The target was RNA polymerase subunit sigma-70 from Odoribacteraceae, possibly a single domain of it.

Target sequence: MKIEEFKNKILPLRDKLFRLALRIMRSTEDAEDVVQEVMLKMWDIREDWERIGNKEAYCCRMVRNISLGKIGLKEYGNETLDEHWELRLEEERPDERIEKDDNLRWLHELIGRLPEKQRTVIQLRDIEGMSYREIAACMAVSEEQVKVNLFRARKEIREMFLKIDGYGLRKN

Starting binder, an 84-residue minibinder: MSEKAKELLEALQKVADKYKDDLSPDGLQEFKNALEDFVEDIEWGEDEEDEEYREGGEIVLDIAKKHKVNSLKNIILLAKIFLV

Co-folded model of the target and the binder:
């Protein structure tokens, strides 16, 4: 029973949690470690699952907390670099990769330049489709703070895009 | 409020119409979720300060064409960032 609930309700979150961890850690190895830690923790507390109202938001909060803790402990200048970590965020099903040339690496690079709160809110809202309430619970902030960070993140991305793309897409 | 919301929803609808023949049941649900997100984001007043990004879906389609963005999921992402 608990094993089947884990397989049906918790394991399907793995890819979403990995994408969030990768957005924060910007290291594939570190992101995999965070997700594995969260999955083990969720199994360990399986007797308390009925008391968790929104397991998705709960897991996302754990991912963020563990990721931020690991960054603080490892010192910022000693990060493991993953040269193309953005490609893991864009990964498609194998049967779709041959014809699809979805090139959003530039966008994920721009998101990566944002402060952590802005990166996280873009990931959770615009990519994963979570509600303001769920994001507020994940980040331990008010829904108003979620909206402010989202507005700032989108505006900053637009500004960086105009500067880097040589202004060619925005013909005056 | 509803006028700005109508213009942004029309821009998203124009983008979705280009790709609607490729919609699966999951794609339809993603489109509905994006519409709900757009409505919620528009109703917060801070998005009104940037009037340019409601100039229709053409900027999103131009970006998608230049960067060869072909999936509905990724077009919706561009719309969320550049139109809202």
């Amino acid at each position: 029973m608990k094993i089947e609930e884990f397989k049906n309700k918790i394991l399907p979150l793995r890819d979403k949690l990995f994408r969030l961890a990768l957005r924060i850690m910007r290291s594939t190895e570190d992101a995999e470690d965070v997700v594995q830690e969260v999955m083990l923790k969720m199994w360990d507390i399986r007797e308390d699952w009925e008391r968790i109202g929104n397991k998705e938001a709960y897991c996302c909060r754990m991912v963020r907390n563990i990721s931020l803790g690991k960054i603080g402990l490892k010192e910022y200048g000693n990060e493991t670099l993953d040269e193309h970590w953005e490609l893991r965020l864009e990964e498609e099903r194998p049967d779709e990769r041959i014809e699809k040339d979805d090139n959003l690496r530039w966008l994920h690079e721009l998101i990566g330049r944002l402060p952590e709160k802005q990166r996280t809110v873009i990931q959770l809202r615009d990519i994963e489709g979570m509600s303001y309430r769920e994001i507020a619970a994940c980040m331990a902030v008010s829904e108003e703070q979620v909206k402010v960070n989202l507005f700032r993140a989108r505006k900053e991305i637009r500004e960086m895009f105009l500067k880097i793309d040589g202004y060619g897409l925005r013909k005056n | 409020m509803s006028e700005k919301a109508k213009e942004l929803l029309e821009a998203l609808q124009k983008v979705a119409d280009k790709y609607k023949d490729d919609l699966s049941p999951d794609g339809l649900q993603e489109f509905k979720n994006a519409l709900e997100d757009f409505v919620e984001d528009i109703e917060w007043g801070e998005d009104e300060e940037d009037e340019e990004y409601r100039e229709g879906g053409e900027i999103v389609l131009d970006i998608a064409k230049k960067h060869k963005v072909n999936s509905l999921k990724n077009i919706i992402l561009l719309a969320k960032i550049f139109l809202v």

All structures and binding outcomes described here were predicted by computation, and none was measured.

The first variant changed the binder's aspartate 37 to glutamate, leucine 77 to tyrosine and phenylalanine 82 to lysine. Asp37 had formed a salt bridge with the target's Arg125, Leu77 had rested on its Leu107, Asp126 and Ile127, and Phe82 on its Trp106, Arg158 and Phe161. Against the target, these mutations made for a far worse predicted binder than the starting design. No reliable complex emerged. A charged lysine probably suited the aromatic patch poorly, although the other mutations may have contributed.

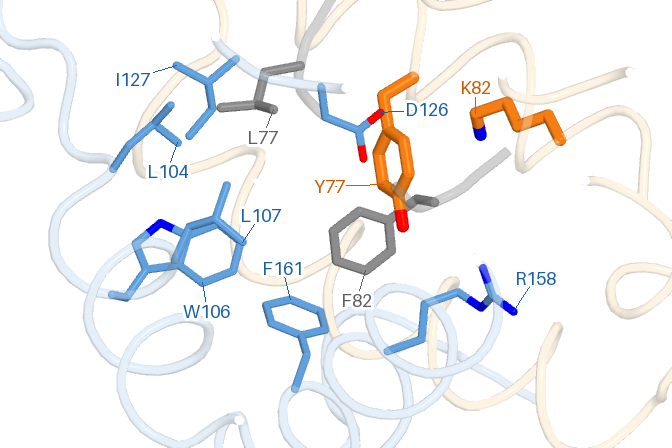
Leucine 77 to tyrosine and phenylalanine 82 to lysine, overlaid on the earlier pose near the target's Trp106, Leu107, Ile127 and Phe161, with old side chains gray, new ones orange and target residues blue. In every panel, a dashed line is a polar contact in that particular model; a bond that most other predictions lack is treated as absent in the text.

The next variant combined tyrosine 53 to aspartate, isoleucine 63 to tyrosine and asparagine 74 to arginine. Tyr53 had grazed the target's Arg158, Ile63 had lain against its Trp106 and Phe161, and Asn74 had touched its Leu104 and hydrogen-bonded to its Asp102. The model suggested that these mutations hindered recognition of the target. Arg74 gained salt bridges to the target's Glu90 and Glu92, but the binder shifted and Tyr63 met Leu104 instead. The new charge pairs apparently did not compensate for the lost aromatic packing.

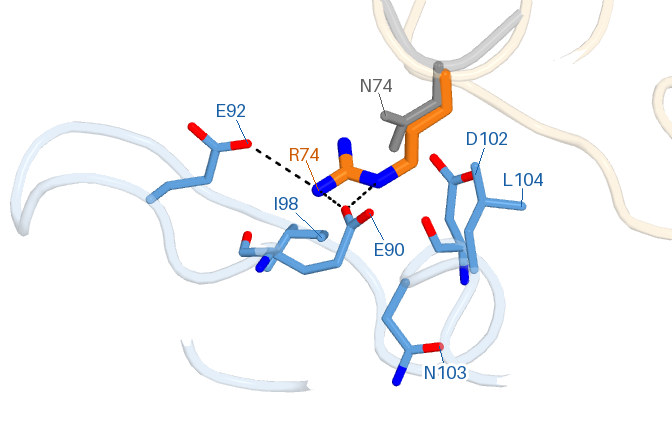
Asparagine 74 to arginine, with the target's Glu90, Glu92, Asp102 and Leu104.

Asparagine 74 to aspartate was then paired with isoleucine 75 to valine. Asn74 had engaged the target's Asp102 and Leu104, while Ile75 had no lasting contact. The pair was predicted to favor binding and became the best design so far. The binder moved, trading hydrogen bonds to Asp102 for one between the backbone at its Lys68 and the target's Asn103. Asp74 stayed on Leu104 but approached the target's similarly charged Asp101, so the contacts did not readily explain the gain.

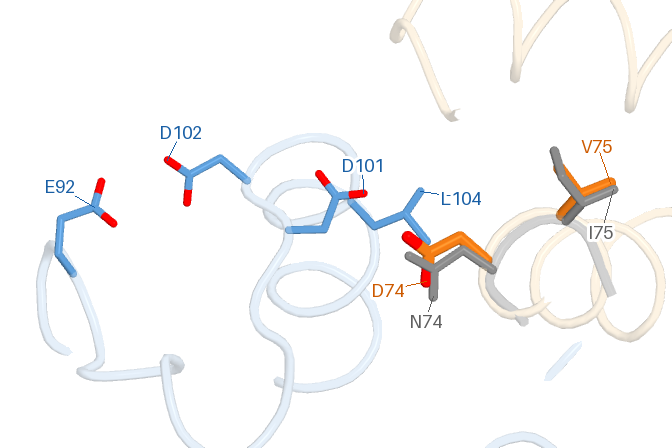
Asparagine 74 to aspartate and isoleucine 75 to valine, with the target's Asp101, Asp102 and Leu104.

Binding was next assessed for isoleucine 63 to valine with valine 69 to proline. Ile63 had contacted the target's Trp106 and Phe161, and Val69 its Leu104. The variant was predicted to bind far less strongly than the best design so far. It could not be placed dependably on the target, leaving the cause unresolved.

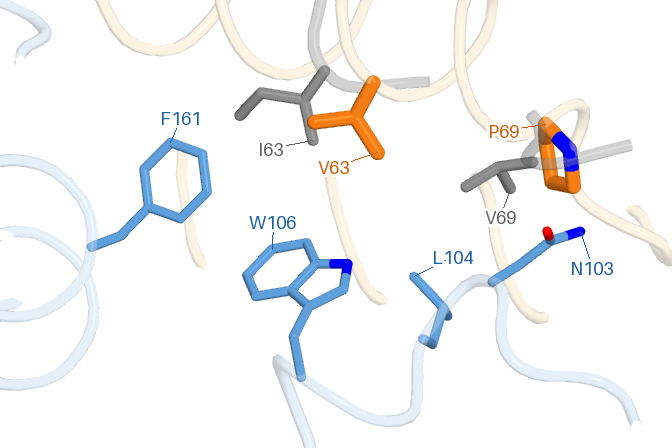
Isoleucine 63 to valine and valine 69 to proline, with the target's Leu104, Trp106 and Phe161.

Another variant carried aspartate 37 to asparagine, glutamate 40 to lysine and glutamate 51 to glycine. Asp37 and Glu40 had formed salt bridges with the target's Arg125, and Glu40 had also touched its Tyr132, whereas Glu51 had no regular partner. These mutations made for a worse predicted binder. None of the new residues held a contact, and the binder's Asp41 also lost Arg125 and Tyr132. Removing negative charge opposite an arginine may have loosened this region with nothing gained in exchange.

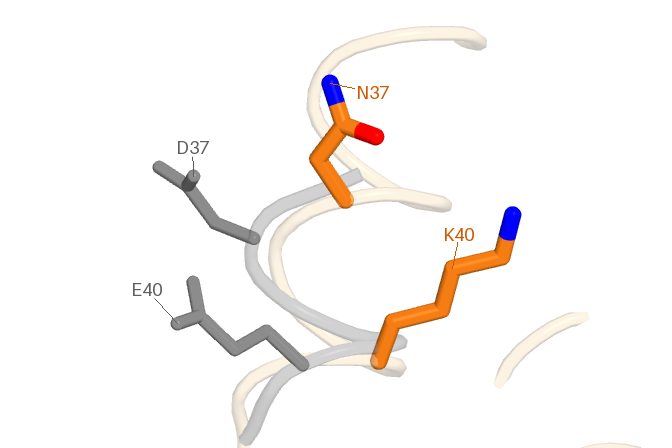
Aspartate 37 to asparagine and glutamate 40 to lysine, with the old binder overlaid on the new pose and no target residue near enough to draw.

Arginine 54 to lysine was tried with lysine 80 to tyrosine and phenylalanine 82 to histidine. Arg54 had no lasting contact, Lys80 had engaged the target's Asp126 and Arg154, and Phe82 its Trp106, Arg158 and Phe161. The model suggested that this set severely hindered recognition, and it gave no trustworthy complex. Losing a positive charge beside Asp126 and making position 82 more polar were both plausible causes.

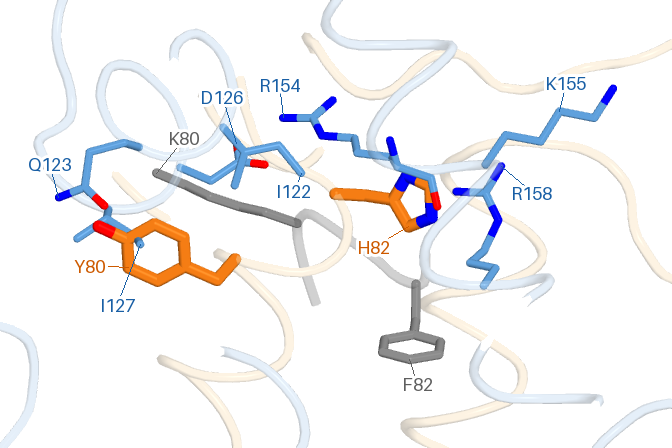
Lysine 80 to tyrosine and phenylalanine 82 to histidine, overlaid on the earlier pose near the target's Asp126, Arg154 and Arg158.

Leucine 12 to methionine, aspartate 17 to glutamate and aspartate 26 to glutamate altered binder residues that did not regularly meet the target. Their predicted influence on binding was roughly neutral, and they were not kept. The replacements also stayed off the interface, as might be expected of such conservative changes.

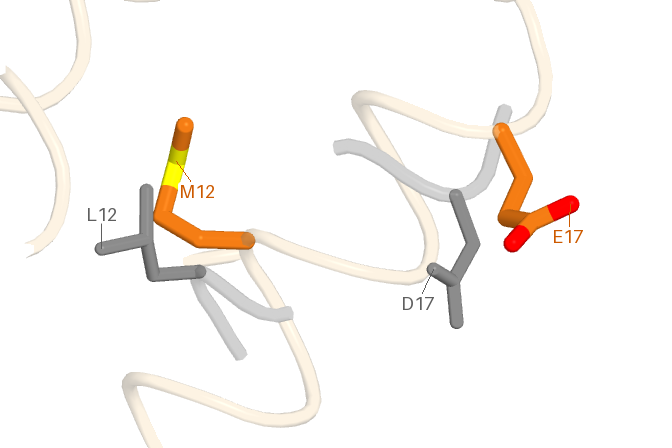
Leucine 12 to methionine and aspartate 17 to glutamate, with no target residue within drawing distance.

The following variant joined leucine 78 to alanine with valine 84 to leucine. Leu78 had sat against the target's Leu104 and Trp106, and Val84 against its Arg154. It was predicted to bind less strongly than the best design so far. Leu84 retained Arg154, but Ala78 only brushed the target's Leu107, and the binder shifted, losing contacts at Ile63, Lys66 and His67. Alanine was probably too small to fill the hydrophobic space that leucine had occupied.

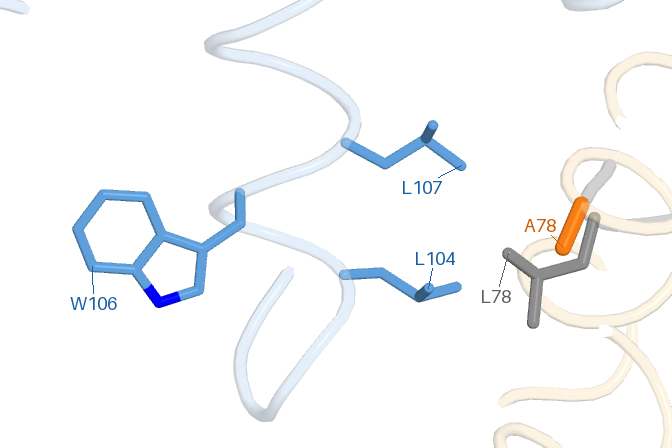
Leucine 78 to alanine, with the target's Leu104, Trp106 and Leu107.

Valine 84 to leucine was also tried with glutamate 36 to lysine and asparagine 70 to lysine. Val84 had touched the target's Arg154, Asn70 had skimmed its Asp101 and Asn103, and Glu36 had no stable partner. This combination made for a better predicted binder and was carried forward. Leu84 remained on Arg154, Lys70 grazed Asn103 and Lys36 stayed clear. These contacts did not account for the gain, but it pointed to Ala78 as the likelier liability in the preceding variant.

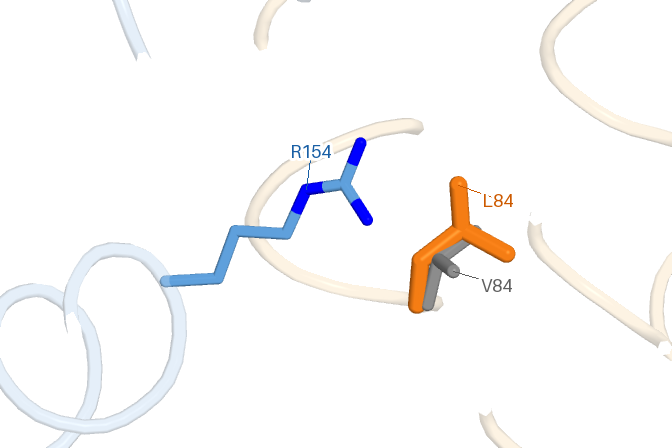
Valine 84 to leucine, beside the target's Arg154.

Tyrosine 53 to phenylalanine, lysine 73 to arginine and isoleucine 81 to proline followed. Of the original residues, only Ile81 had steady partners, lying against the target's Leu107 and Ile157 and making a backbone hydrogen bond with its Arg158. The model suggested that the mutations greatly impaired recognition, with no credible bound arrangement. Proline lacks a backbone amide hydrogen and may have distorted the binder's fourth helix while also removing hydrophobic bulk.

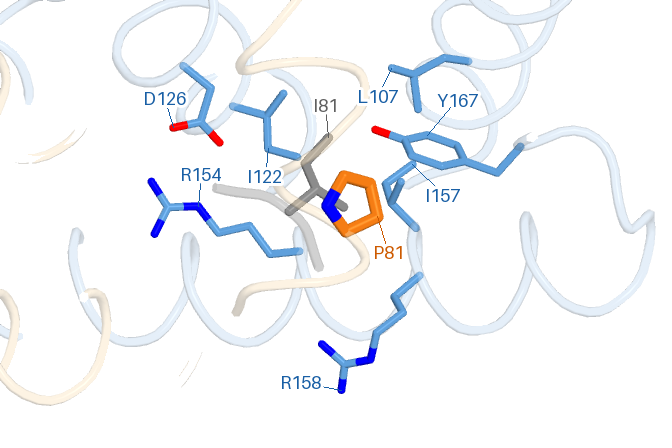
Isoleucine 81 to proline, with the target's Leu107, Ile157 and Arg158.

Glutamate 51 to isoleucine and arginine 54 to lysine affected residues near the target's Arg158, which Glu51 had grazed and Arg54 had faced with a like charge. The pair was predicted to disfavor binding. Neither replacement held a contact, and the binder moved, breaking the salt bridges from its Asp37 and Glu40 to the target's Arg125. Whether that loss caused the decline was unclear.

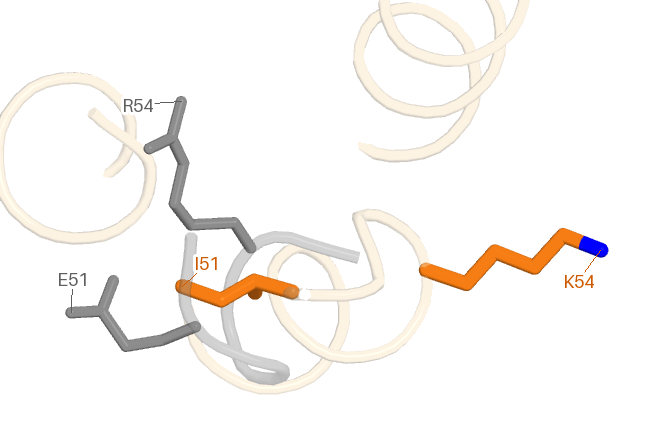
Glutamate 51 to isoleucine and arginine 54 to lysine, with the old binder superposed on the new pose and no target residue close enough to show.

Binding was then assessed for aspartate 37 to glutamate, aspartate 41 to glycine, arginine 54 to aspartate and leucine 84 to isoleucine. Asp37 had paired with the target's Arg125, and Asp41 with its Arg125, Arg154 and Tyr132, while Arg54 had lain near its Arg158 and Leu84 on its Arg154. The variant was predicted to bind far less strongly than the best design so far, and its placement was unreliable. Glycine removed a well-connected carboxylate and may have weakened the second helix, although its effect was not isolated.

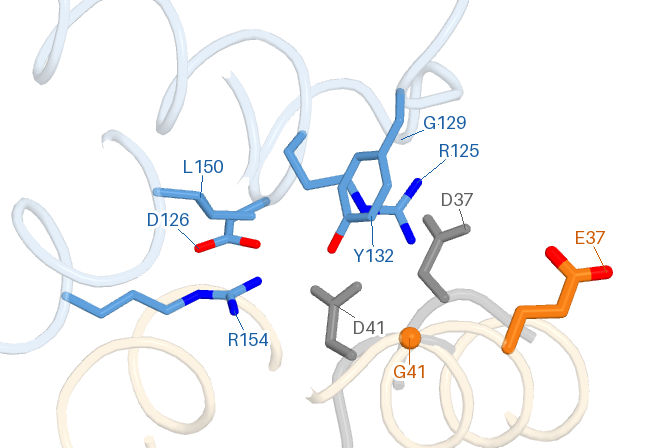
Aspartate 41 to glycine and aspartate 37 to glutamate, overlaid on the earlier pose near the target's Arg125, Tyr132 and Arg154.

A further variant comprised glutamate 48 to isoleucine, aspartate 74 to glutamate, leucine 77 to isoleucine and lysine 80 to histidine. Glu48 had touched the target's Phe151, Asp74 its Leu104, Leu77 its Leu107, Asp126 and Ile127, and Lys80 its Asp126. The result was a worse predicted binder. Ile48 added the target's Lys147 and His80 hydrogen-bonded to Asp126, but Ile77 retained only Ile127, and Glu74 pressed against the target's acidic Asp101. Reduced packing and charge repulsion may have outweighed the gains.

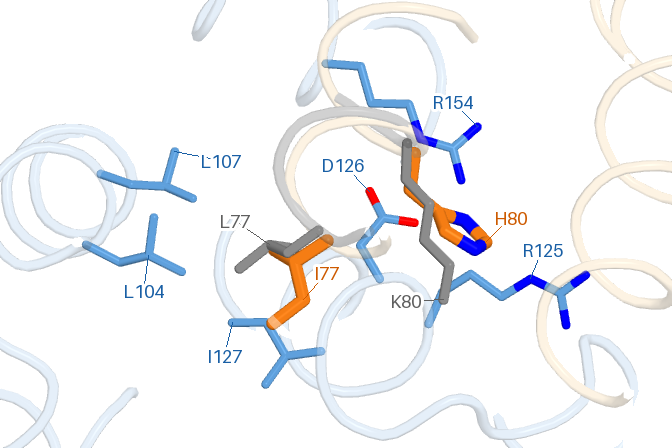
Leucine 77 to isoleucine and lysine 80 to histidine, with the target's Leu107, Asp126 and Ile127.

Next came tyrosine 53 to glutamate, lysine 73 to leucine, lysine 80 to arginine and phenylalanine 82 to methionine. Tyr53 and Lys73 had no regular partners, Lys80 had hydrogen-bonded to the backbone of the target's Asp126, and Phe82 had contacted its Trp106, Arg158 and Phe161. The model suggested that these mutations hindered recognition. In a shifted pose, Arg80 formed a salt bridge with Asp126 but approached the target's positive Arg125 and Arg154. Met82 touched the target's Arg158 and Leu162 and lost both aromatic partners, suggesting that hydrophobicity alone did not replace the ring.

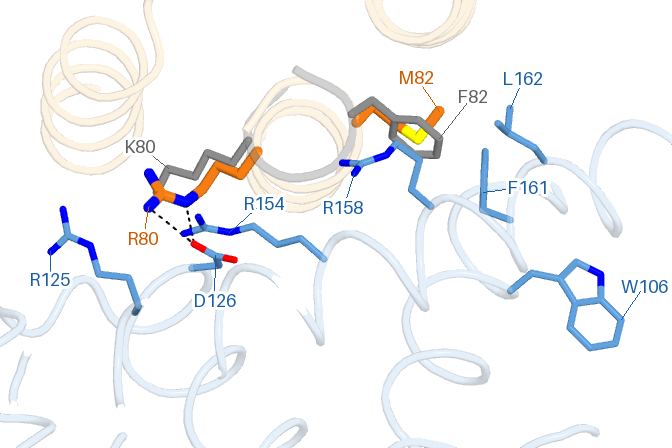
Lysine 80 to arginine and phenylalanine 82 to methionine, with the target's Trp106, Asp126, Arg158 and Phe161.

Glutamate 40 to aspartate, glutamate 51 to alanine, glutamate 52 to arginine and phenylalanine 82 to glutamate were introduced together. Glu40 had engaged the target's Arg125 and Tyr132, Glu51 had brushed its Arg158, Glu52 had no steady partner, and Phe82 had occupied the aromatic patch. The set was predicted to disfavor binding strongly and yielded no dependable complex. As with lysine and histidine, a polar residue at position 82 was a likely contributor.

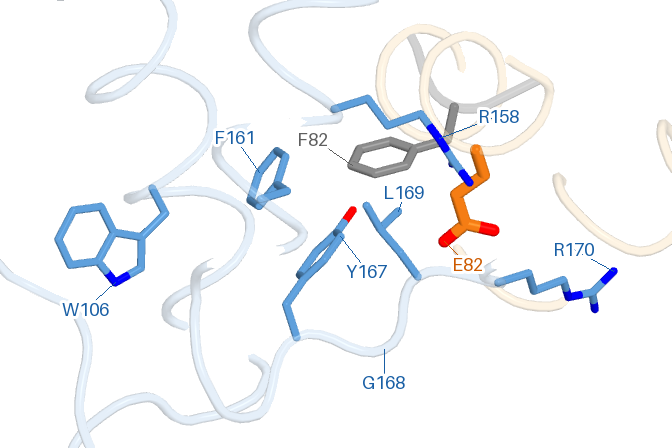
Phenylalanine 82 to glutamate, with the target's Trp106, Arg158 and Phe161.

Leucine 23 to alanine and valine 39 to isoleucine, both off the interface, accompanied valine 69 to proline, where the valine had touched the target's Leu104. The variant was predicted to bind more strongly than the best design so far and replaced it. Pro69 kept Leu104, and in the shifted binder Ile59 reached the target's Phe161 and His67 its Lys100 and Leu104. Asp37 and Glu40 lost their salt bridges to Arg125, which were apparently dispensable given the added packing. Proline at this loop position was therefore tolerated here, despite the earlier result.

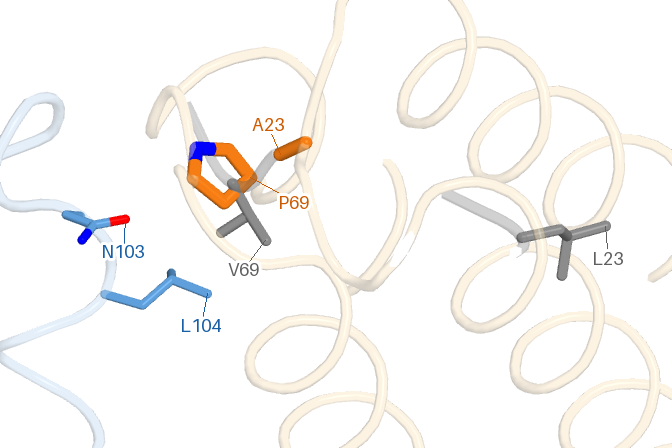
Valine 69 to proline and leucine 23 to alanine, with the target's Asn103 and Leu104.

Glutamate 55 to aspartate, glutamate 58 to tyrosine, isoleucine 59 to leucine and aspartate 74 to tryptophan were then combined. Neither glutamate had a lasting contact, Ile59 had touched the target's Phe161, and Asp74 had touched its Leu104 and hydrogen-bonded to its His108. They made for a far worse predicted binder. Leu59 added the target's Tyr167, and Trp74 spread across its Glu90, Leu104, His108 and Ile127. However, the His108 hydrogen bond disappeared, as did binder contacts with Lys100 and Asn103, so the large ring may have crowded this site.

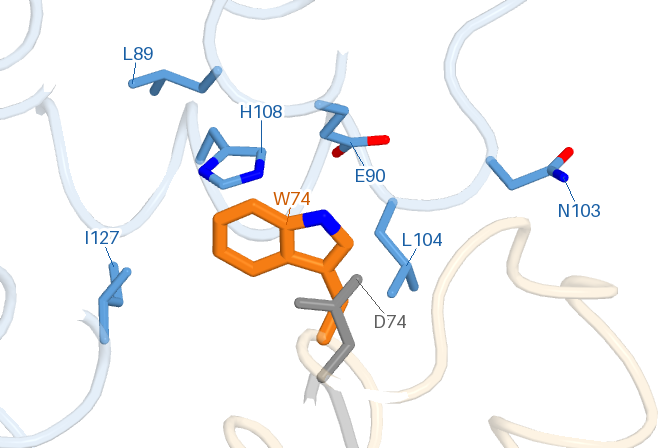
Aspartate 74 to tryptophan, with the target's Glu90, Leu104, His108 and Ile127.

Methionine 1 to proline, isoleucine 42 to threonine and tyrosine 53 to alanine, all at sites without steady contacts, were tried with isoleucine 63 to valine. Ile63 had lain against the target's Trp106 and Phe161. The model suggested that these mutations enhanced recognition, and they were kept. Val63 retained both partners, and the binder's His67 lost a hydrogen bond to Trp106, so the contacts left the gain unexplained. Since Val63 and Pro69 now coexisted, their earlier poor result probably depended on the surrounding sequence.

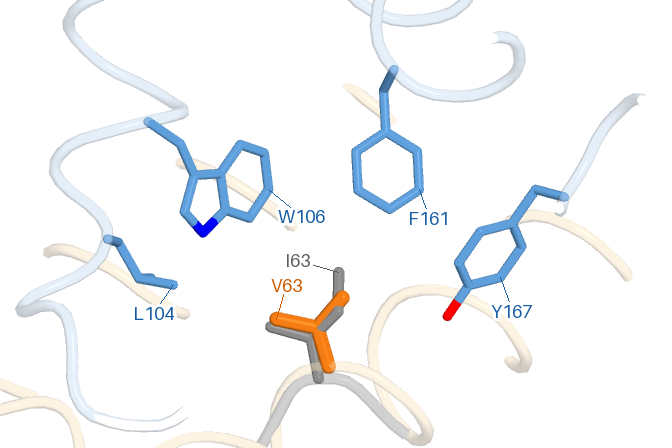
Isoleucine 63 to valine, with the target's Trp106, Phe161 and Tyr167.

This last variant was the best overall, with a confidently modelled interface and far better predicted binding than the starting design. It retained Pro1, Ala23, Lys36, Ile39, Thr42, Ala53, Val63, Pro69, Lys70, Asp74, Val75 and Leu84.

Final sequence: PSEKAKELLEALQKVADKYKDDASPDGLQEFKNALKDFIEDTEWGEDEEDEEAREGGEIVLDVAKKHKPKSLKDVILLAKIFLL

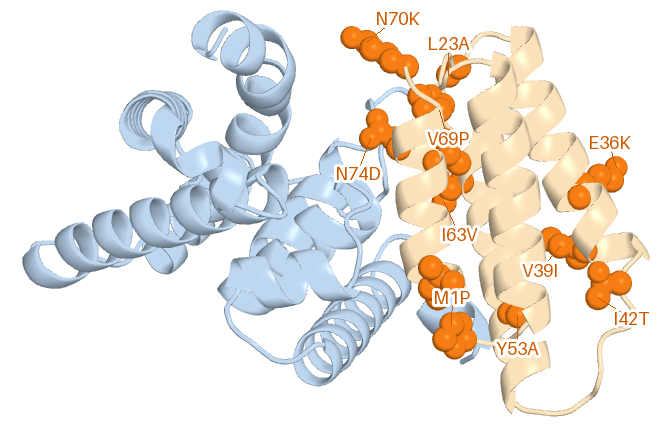
The final complex, with the target pale blue, the binder pale orange and side chains that differ from the start as orange spheres.

Overall, the predictions favored a largely hydrophobic interface built from the binder's third and fourth helices and adjoining loops. Compact aliphatic residues at positions 59 and 63 covered the target's Trp106, Phe161 and Tyr167, supported by a hydrogen bond from the binder's Asp62 to Tyr167 and by its His67 against Lys100, Leu104 and Trp106. Leucines at 77 and 78 met the target's Leu107, Ile81 and Leu84 lay along its Arg154, and Phe82 rested on its Arg158 and Phe161. Among the polar positions, the preferred residues were a short aspartate at 74, hydrogen-bonded to the target's His108, and a lysine at 80 against its Asp126. The early salt bridges to Arg125 were absent from the final interface.

Although mutations were never tested singly, the predictions argued against replacing Phe82, especially with a polar residue, and against longer or bulkier side chains at 74, tyrosine at 63, alanine at 78, proline at 81 and substitutions at 77 or 80. New contacts elsewhere did not appear to compensate for disturbing this core.